# Designing a minibinder for ATG12

The target is the ubiquitin-like protein ATG12 from Heterotrichida.

Target sequence: MEEEPLTTPAAESPIKSPGIDRDDKITVHVKPVGNAPILKKSKFKVSGLEQFNTIITFLRNQIKAKDIFLYINSSFSPPPDAIIGDLFSCFKVGGELIVNYAIVEAWG

Starting binder sequence: MSEEALEAIAEFREFMREFNREFRAFRAADKLSREMIRRAVRFLEKAEEYREKLRESSGDEELAELFAKLLKYFYLTFARRLR

Co-folded model of the target and the binder:
């Protein structure tokens, strides 16, 4: 009836598009600060080759606030063109990049 | 809240404002001038002094670790600019 194959097909080949992404999926854990709305899904995977603006744009669309302010460790405000992989390598906590979001500017 | 606690909060807020401003100015610079490098070094020295002050007076290991991560990221940005 059901039988285990001698070779299980890999879910997919190691490389589908050369030069796009080698090992850069990073879990981003977004956390609200103050009165910012709580999202139904608070963890997302994103390529470490992407810019921080990808996270900014995503959150702005989800929250539908006029202004949104993002921080790492509740204090550092990355510029939009910061590379997510670089932020991850420096600020990761428990294998994740934790990003705080607020609807009121906290730092300057 | 005590006057000491309010003062510490205000000092930290001012430091983080300055950090964000200095980091952004450095990233926005078209080239790494001697003035920008000297300015960044002076700020990093100030940040290290502040980290040591907090560690000595309060024993705040989390804040000291945050400063180490910020310094690491600042230096990584230097490496990116050198290419």
């Amino acid at each position: 009836m059901e039988e285990e194959p001698l070779t299980t097909p890999a879910a997919e080949s190691p490389i589908k598009s050369p030069g796009i992404d080698r090992d850069d999926k990073i879990t981003v854990h977004v956390k609200p600060v103050g009165n910012a709305p709580i999202l139904k899904k608070s963890k997302f995977k994103v390529s470490g080759l992407e810019q921080f603006n990808t996270i900014i744009t995503f959150l702005r669309n989800q929250i539908k606030a006029k202004d949104i302010f993002l921080y790492i460790n509740s204090s550092f405000s990355p510029p939009p063109d910061a590379i997510i992989g670089d932020l991850f390598s420096c600020f990761k906590v428990g294998g994740e990049l934790i990003v705080n979001y607020a609807i009121v500017e906290a730092w300057g | 809240m005590s006057e000491e606690a309010l003062e510490a909060i205000a000092e930290f807020r001012e430091f983080m404002r300055e950090f964000n401003r200095e980091f952004r100015a450095f990233r926005a610079a078209d080239k790494l001038s001697r003035e920008m490098i000297r300015r960044a070094v002076r700020f990093l020295e100030k940040a290290e002094e502040y980290r040591e002050k907090l560690r000595e007076s309060s024993g705040d290991e989390e804040l000291a670790e945050l400063f180490a991560k910020l310094l690491k990221y600042f230096y990584l940005t230097f490496a990116r600019r050198l290419r």

All structures and changes in binding described here are computed predictions, not measurements.

## Design 1

The binder's F23, in helix 1, rests on target P79, and its L66, in helix 3, rests on target N73. Are F23L and L66F predicted to hold the target more firmly than the starting binder does?

Result: Yes, far more firmly, and this becomes the best design so far. L23 touches target F76 and P79, while F66 spreads across target I72, N73, F76 and F91. The new ring plausibly fills a hydrophobic patch that leucine left open, though either mutation could contribute.

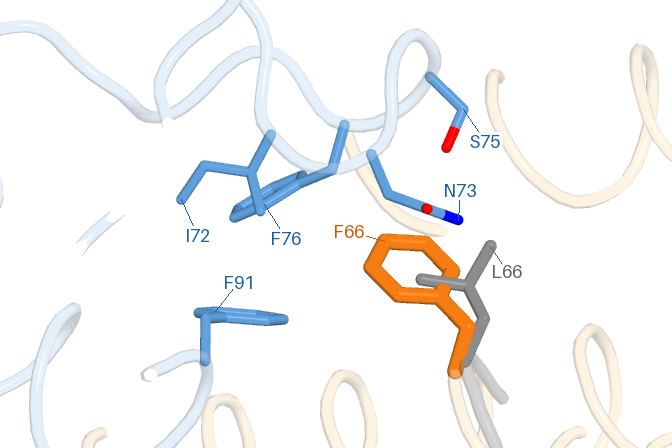
L66F beside target I72, N73, F76 and F91, with the old side chain gray, the new one orange and target residues blue. Dashes in these pictures mark polar contacts in a single prediction; the description keeps to bonds found in a majority of the models.

## Design 2

In helix 1, binder R13 leans on target W107. R27 lies against target P79 and forms a salt bridge and a backbone hydrogen bond with target D81. How do R13P and R27M compare with design 1?

Result: They probably match it, so design 1 stays. P13 only grazes W107, and M27 lies along target P79, D81 and A82. Methionine's nonpolar contact may offset the lost salt bridge.

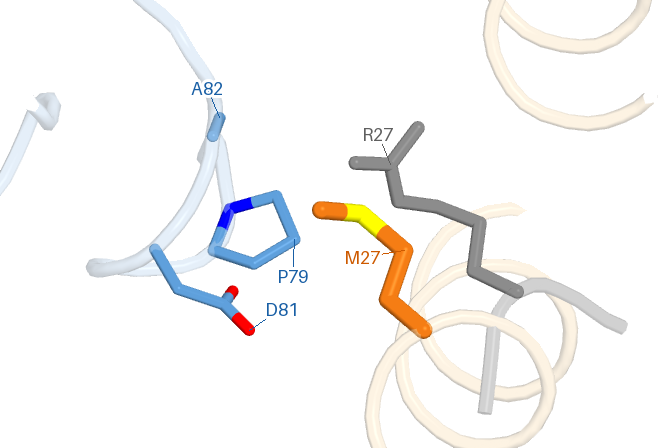
R27M near target P79, D81 and A82.

## Design 3

Binder F19, in helix 1, touches target F76, and R27 pairs with target D81. Is a variant with F19L and R27M predicted to bind more strongly?

Result: No, it appears to bind more weakly. L19 still meets F76, and M27 touches target P79 and D81. Since design 2 tolerates R27M, suspicion falls on losing the aromatic ring at 19.

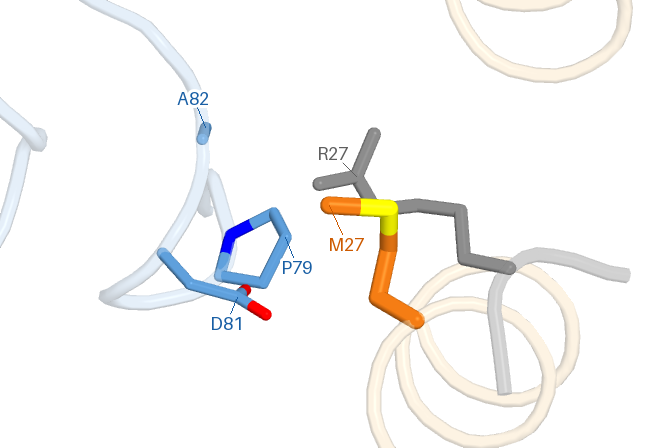
R27M with target P79, D81 and A82.

## Design 4

In helix 3, binder F66 covers target I72, N73, F76 and F91, and L70 shares the last two. Would F66Y with L70V make a stronger or a weaker candidate?

Result: Much weaker, it seems, and the complex cannot be modelled reliably. A hydroxyl may be costly on this hydrophobic patch, and valine may be too short to fill leucine's place.

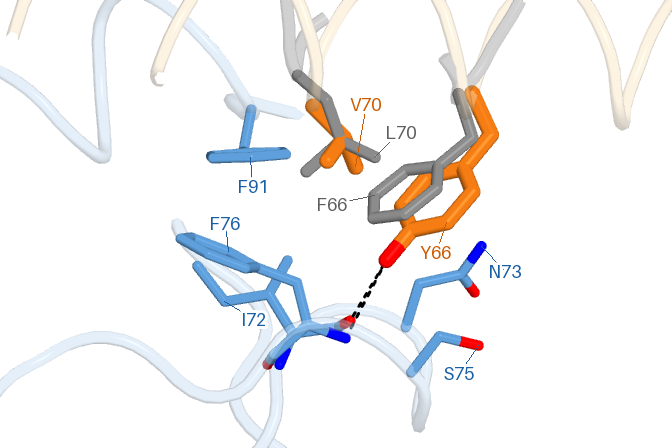
F66Y and L70V beside target I72, N73, F76 and F91.

## Design 5

Binder F12 touches target S75 and W107. In helix 3, K69 meets target F91, L70 meets target F76 and F91, and R80 forms a salt bridge with target D86. Would F12V, K69P, L70I and R80K be preferred over design 1?

Result: No, design 1 is predicted to bind far better, and the variant has no dependable placement. Proline probably disrupts helix 3, although the other mutations may add to the loss.

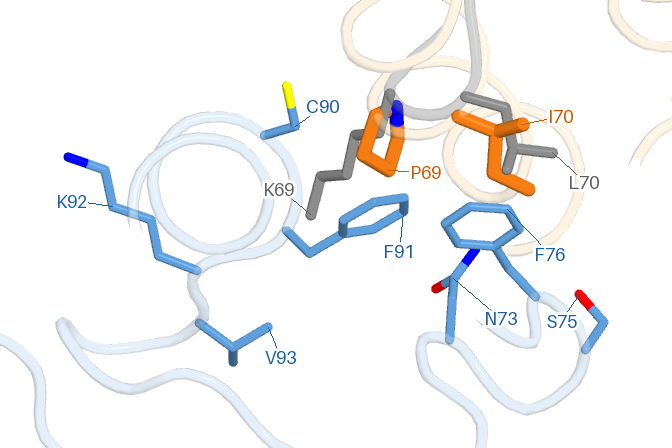
K69P and L70I near target F76, C90 and F91.

## Design 6

Binder F66 sits on the patch around target F76 and F91, and R80 pairs with target D86. Are F66Y and R80A expected to give a firmer hold?

Result: No, a looser one. Y66 hydrogen-bonds to target S75 and the backbone of I72 and F76, but loses F91. A80 makes no lasting contact. The new hydrogen bonds apparently fail to repay the lost packing and salt bridge.

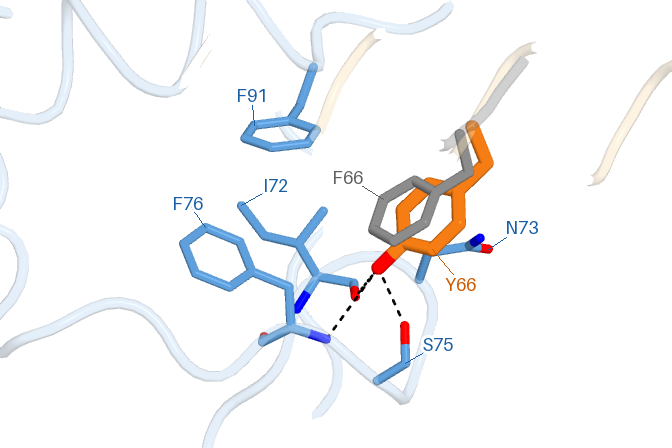
F66Y among target I72, N73, S75, F76 and F91.

## Design 7

Binder M16 touches target F76, while R27 and R80 pair with target D81 and D86. Y73, in helix 3, nestles among target F76, D86, L87, C90 and F91. How do M16Q, R27Q, Y73R and R80E affect the binder?

Result: The variant probably falls far below design 1, and its position on the target is uncertain. R73 would put a charge in a mostly hydrophobic pocket, and E80 would likely repel D86.

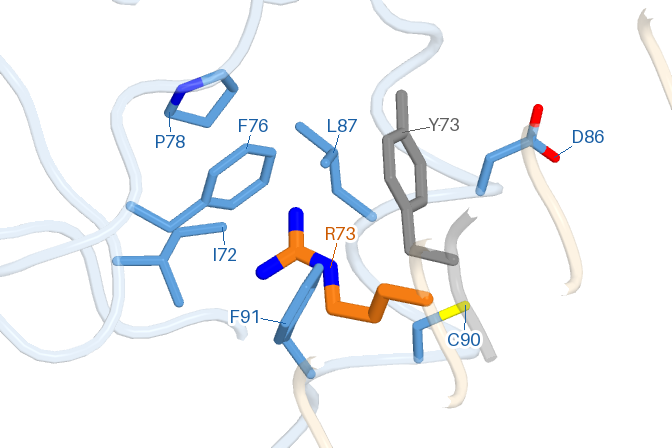
Y73R, laid onto the earlier design's pose, near target F76, D86, L87, C90 and F91.

## Design 8

In helix 1, binder F12 touches target S75 and W107, and M16 touches target F76. Binder M1 and F78 make no lasting contact. Is the combination of M1G, F12Y, M16I and F78V predicted to bind more strongly?

Result: Yes, it appears to, and it becomes the best design so far. Y12 keeps W107, I16 just brushes S75, and binder N20 now reaches F76. G1 and V78 stay off the target. These contacts do not clearly explain the gain.

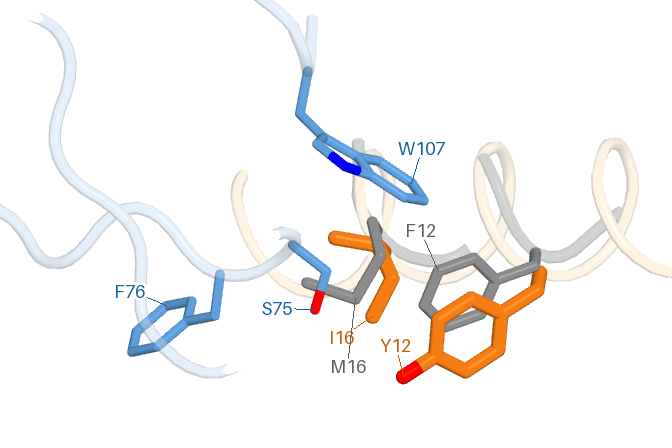
F12Y and M16I near target S75, F76 and W107.

## Design 9

Binder R13 contacts target A106 and W107, R27 contacts target P79 and D81, and K69 contacts target F91. Y50, in helix 2, has no steady partner on the target. Would R13P, R27F, Y50L and K69S make a stronger or a weaker candidate than design 8?

Result: Far weaker, it seems. P13 keeps W107 and F27 covers target P79, D81 and A82. S69 keeps F91 and hydrogen-bonds to the backbone of target C90. However, the D81 salt bridge goes and binder F66 loses target F76. The helices may have shifted, but no single cause stands out.

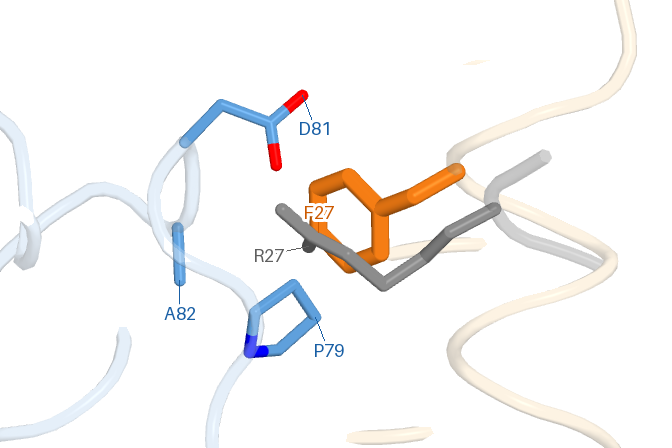
R27F near target P79, D81 and A82, with the old binder laid onto the new pose.

## Design 10

Binder R13 contacts target A106 and W107, and Y73 occupies the pocket of target F76, D86, L87, C90 and F91. Would R13V with Y73W be preferred over design 8?

Result: No, design 8 is predicted to bind far better. V13 loses hold of the target. W73 keeps the pocket contacts and adds target P79, but binder N20 leaves F76 and binder K72 loses its hydrogen bond to the backbone of target S89. The larger ring may displace its neighbours.

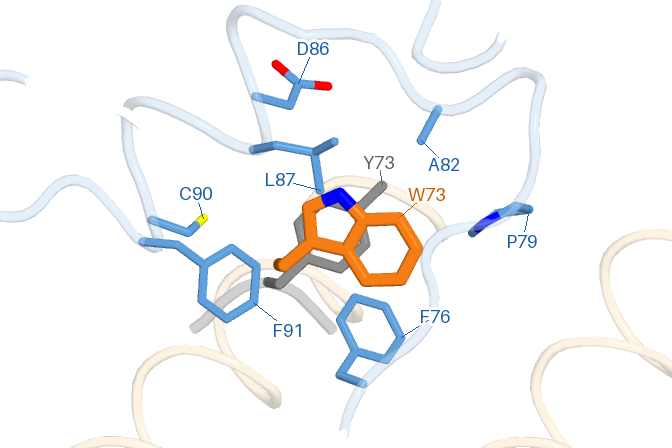
Y73W among target F76, P79, D86, L87, C90 and F91.

## Design 11

Binder K69 lies against target F91, beside Y73 in its pocket. Are K69I and Y73L predicted to hold the target more firmly?

Result: No, far less firmly, and no reliable binding arrangement emerges. Leucine probably cannot fill the space tyrosine occupies, though K69I may also matter.

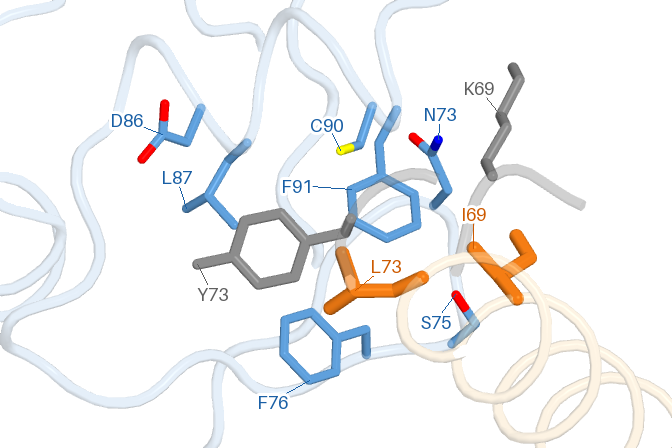
Y73L and K69I near target F76, L87, C90 and F91.

## Design 12

Binder N20, in helix 1, touches target F76, while D30 sits in a loop with no lasting target contact. How do N20E and D30P compare with design 8?

Result: They probably outperform it, giving a new best design so far. E20 lies against target F76 and S77 and hydrogen-bonds to the S77 backbone. Glutamate's extra reach may help, and proline may stiffen the loop, but their effects cannot be separated.

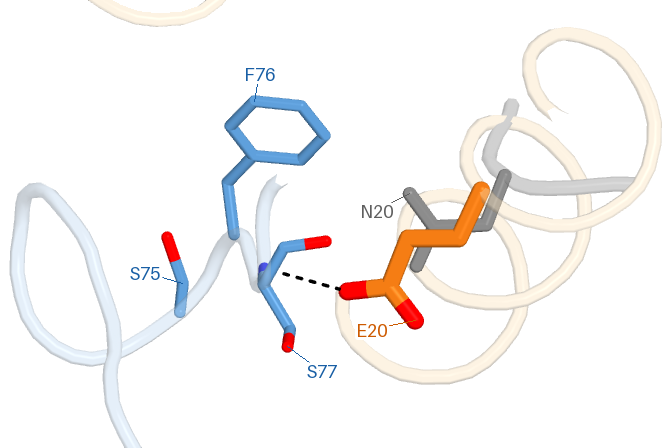
N20E beside target S75, F76 and S77.

## Design 13

Binder R13 and R17 lean on target W107, and F19 on target F76. R34, in helix 2, is off the interface. Is a variant with R13V, R17A, F19Y and R34K predicted to bind more strongly than design 12?

Result: No, it appears comparable, so design 12 stays. V13 and A17 let go of W107, K34 stays off the target, and Y19 keeps F76. The arginine contacts seem dispensable, and another aromatic ring seems acceptable at 19.

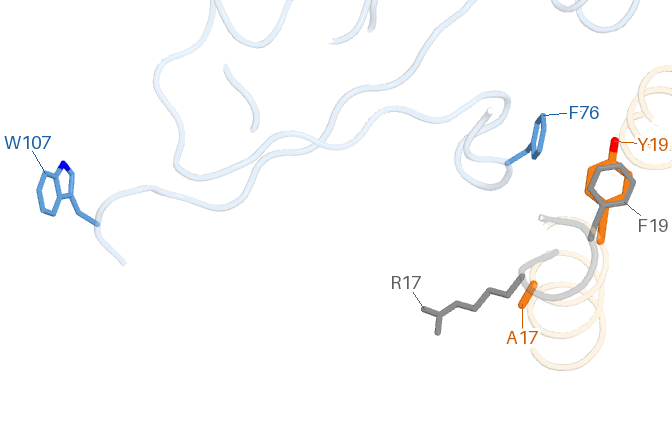
F19Y and R17A with target F76 and W107.

## Design 14

Binder R13 touches target W107, and I16 skims target S75 and F76. F66 and L70 both cover target F76 and F91. Would R13F, I16S, F66H and L70A make a stronger or a weaker candidate?

Result: Much weaker, it seems, with no trustworthy model of the complex. Polar histidine and tiny alanine probably strip away much of the hydrophobic contact.

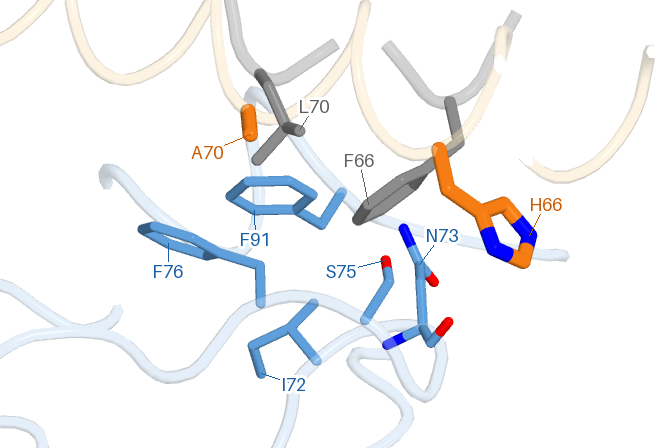
F66H and L70A near target I72, N73, F76 and F91.

## Design 15

Binder E20 hydrogen-bonds to target S77, R27 pairs with target D81, F66 covers the patch around target F76, and L76 rests on target D86. Would E20S, R27M, F66V and L76N be preferred over design 12?

Result: No, design 12 is predicted to bind far better. S20 and N76 scarcely reach the target, and M27 keeps only target P79. V66 offers just a backbone hydrogen bond to target N73. Lost packing, especially at 66, is the likely cause.

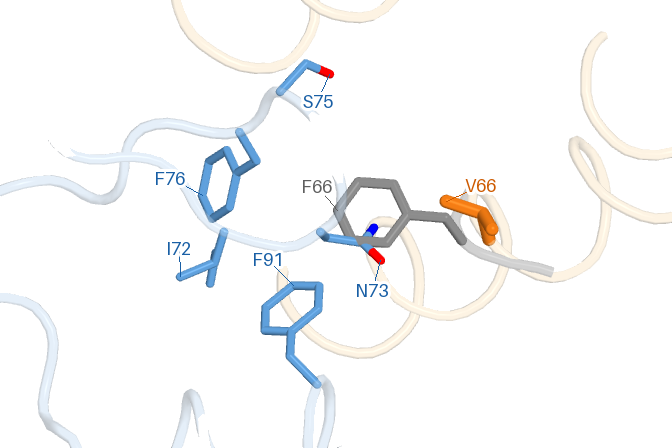
F66V beside target I72, N73, F76 and F91.

## Design 16

Binder F19 and F66 both touch target F76, from helices 1 and 3 respectively. Are F19K and F66Y expected to give a firmer hold?

Result: No, a far looser one, and the binder cannot be placed with confidence. Both mutations bring polar groups toward F76, which probably favors nonpolar neighbours.

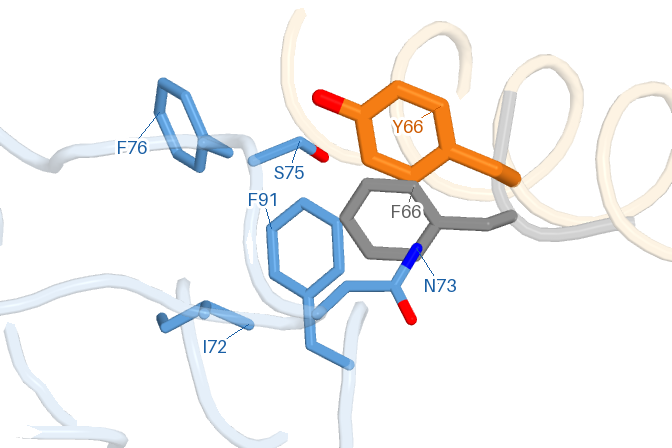
F66Y near target I72, N73, F76 and F91.

## Design 17

Binder R13 touches target W107, and R27 contacts target P79 and D81. Its loop residues K31 and R83 have no steady target contact. How do R13V, R27M, K31R and R83N affect the binder?

Result: The variant probably matches design 12, which stays. V13 meets W107, M27 lies on P79 and D81, and R31 and N83 remain off the target. Nonpolar contact again seems to suffice at 27.

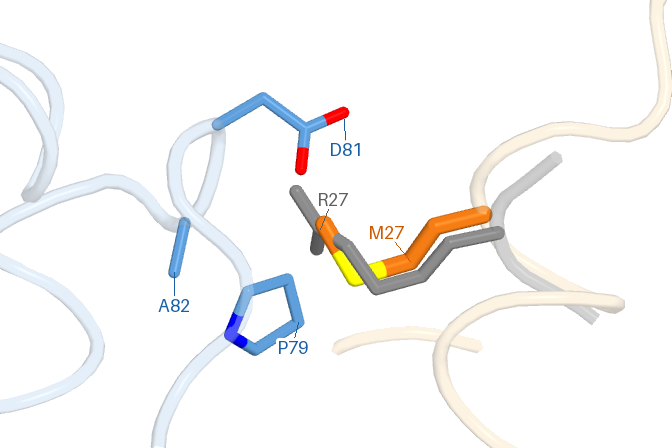
R27M beside target P79, D81 and A82.

## Design 18

Binder R27 forms its salt bridge with target D81, while R34 is off the interface. Is a variant with R27M and R34K predicted to bind more strongly?

Result: No, it appears comparable, and design 12 stays. M27 touches target P79 and D81, and K34 makes no lasting contact. With such a mild second mutation, this is the clearest sign that the salt bridge is replaceable.

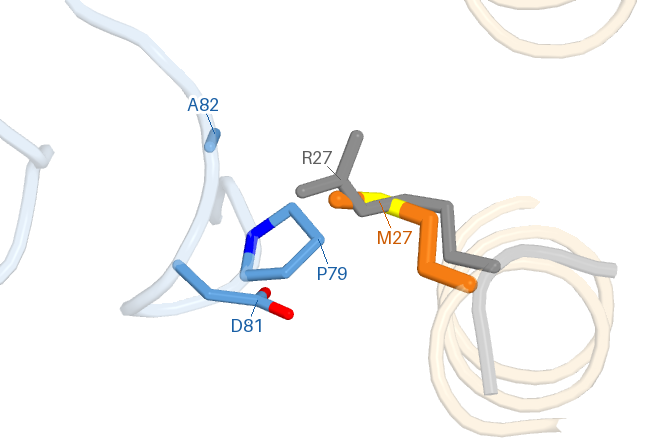
R27M near target P79, D81 and A82.

## The best design overall

Design 12 is predicted to bind far better than the starting binder. It carries F23L and L66F from design 1, M1G, F12Y, M16I and F78V from design 8, and its own N20E and D30P.

Final binder sequence: GSEEALEAIAEYREFIREFERELRAFRAAPKLSREMIRRAVRFLEKAEEYREKLRESSGDEELAEFFAKLLKYFYLTVARRLR

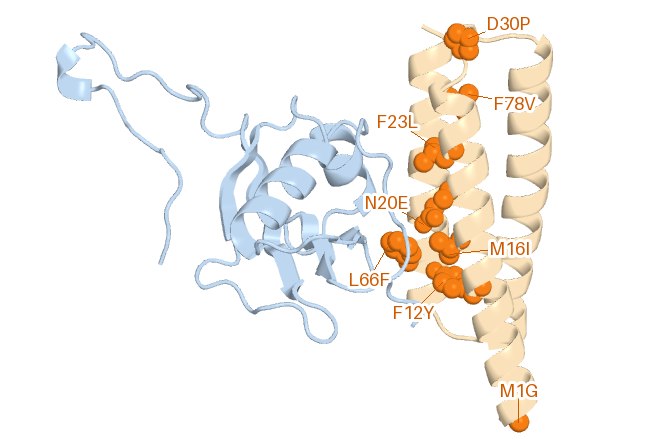
The final complex, with the target pale blue, the binder pale orange and side chains that differ from the start as orange spheres.

## What this target wants

The predictions favor a hydrophobic interface built around target F76 and F91, carried by binder F66, L70 and Y73 in helix 3. Every design that replaces one of these fares worse, though always alongside other mutations. Position 66 appears to want phenylalanine, rather than a smaller or more polar side chain. Position 70 suits leucine, and position 73 suits tyrosine over leucine, arginine or the bulkier tryptophan.

In helix 1, the predictions favor an aromatic ring at 19 and leucine at 23 against target F76, with glutamate at 20 reaching the backbone of target S77. Position 27 accepts arginine or methionine over target P79, and the arginines at 13 and 17 seem optional. K69 against target F91, and L76 and R80 against target D86, are worth keeping, although their individual contributions are unresolved.

The main things to avoid are charges or cavities near target F76 and F91, proline within helix 3, and an acidic residue facing target D86.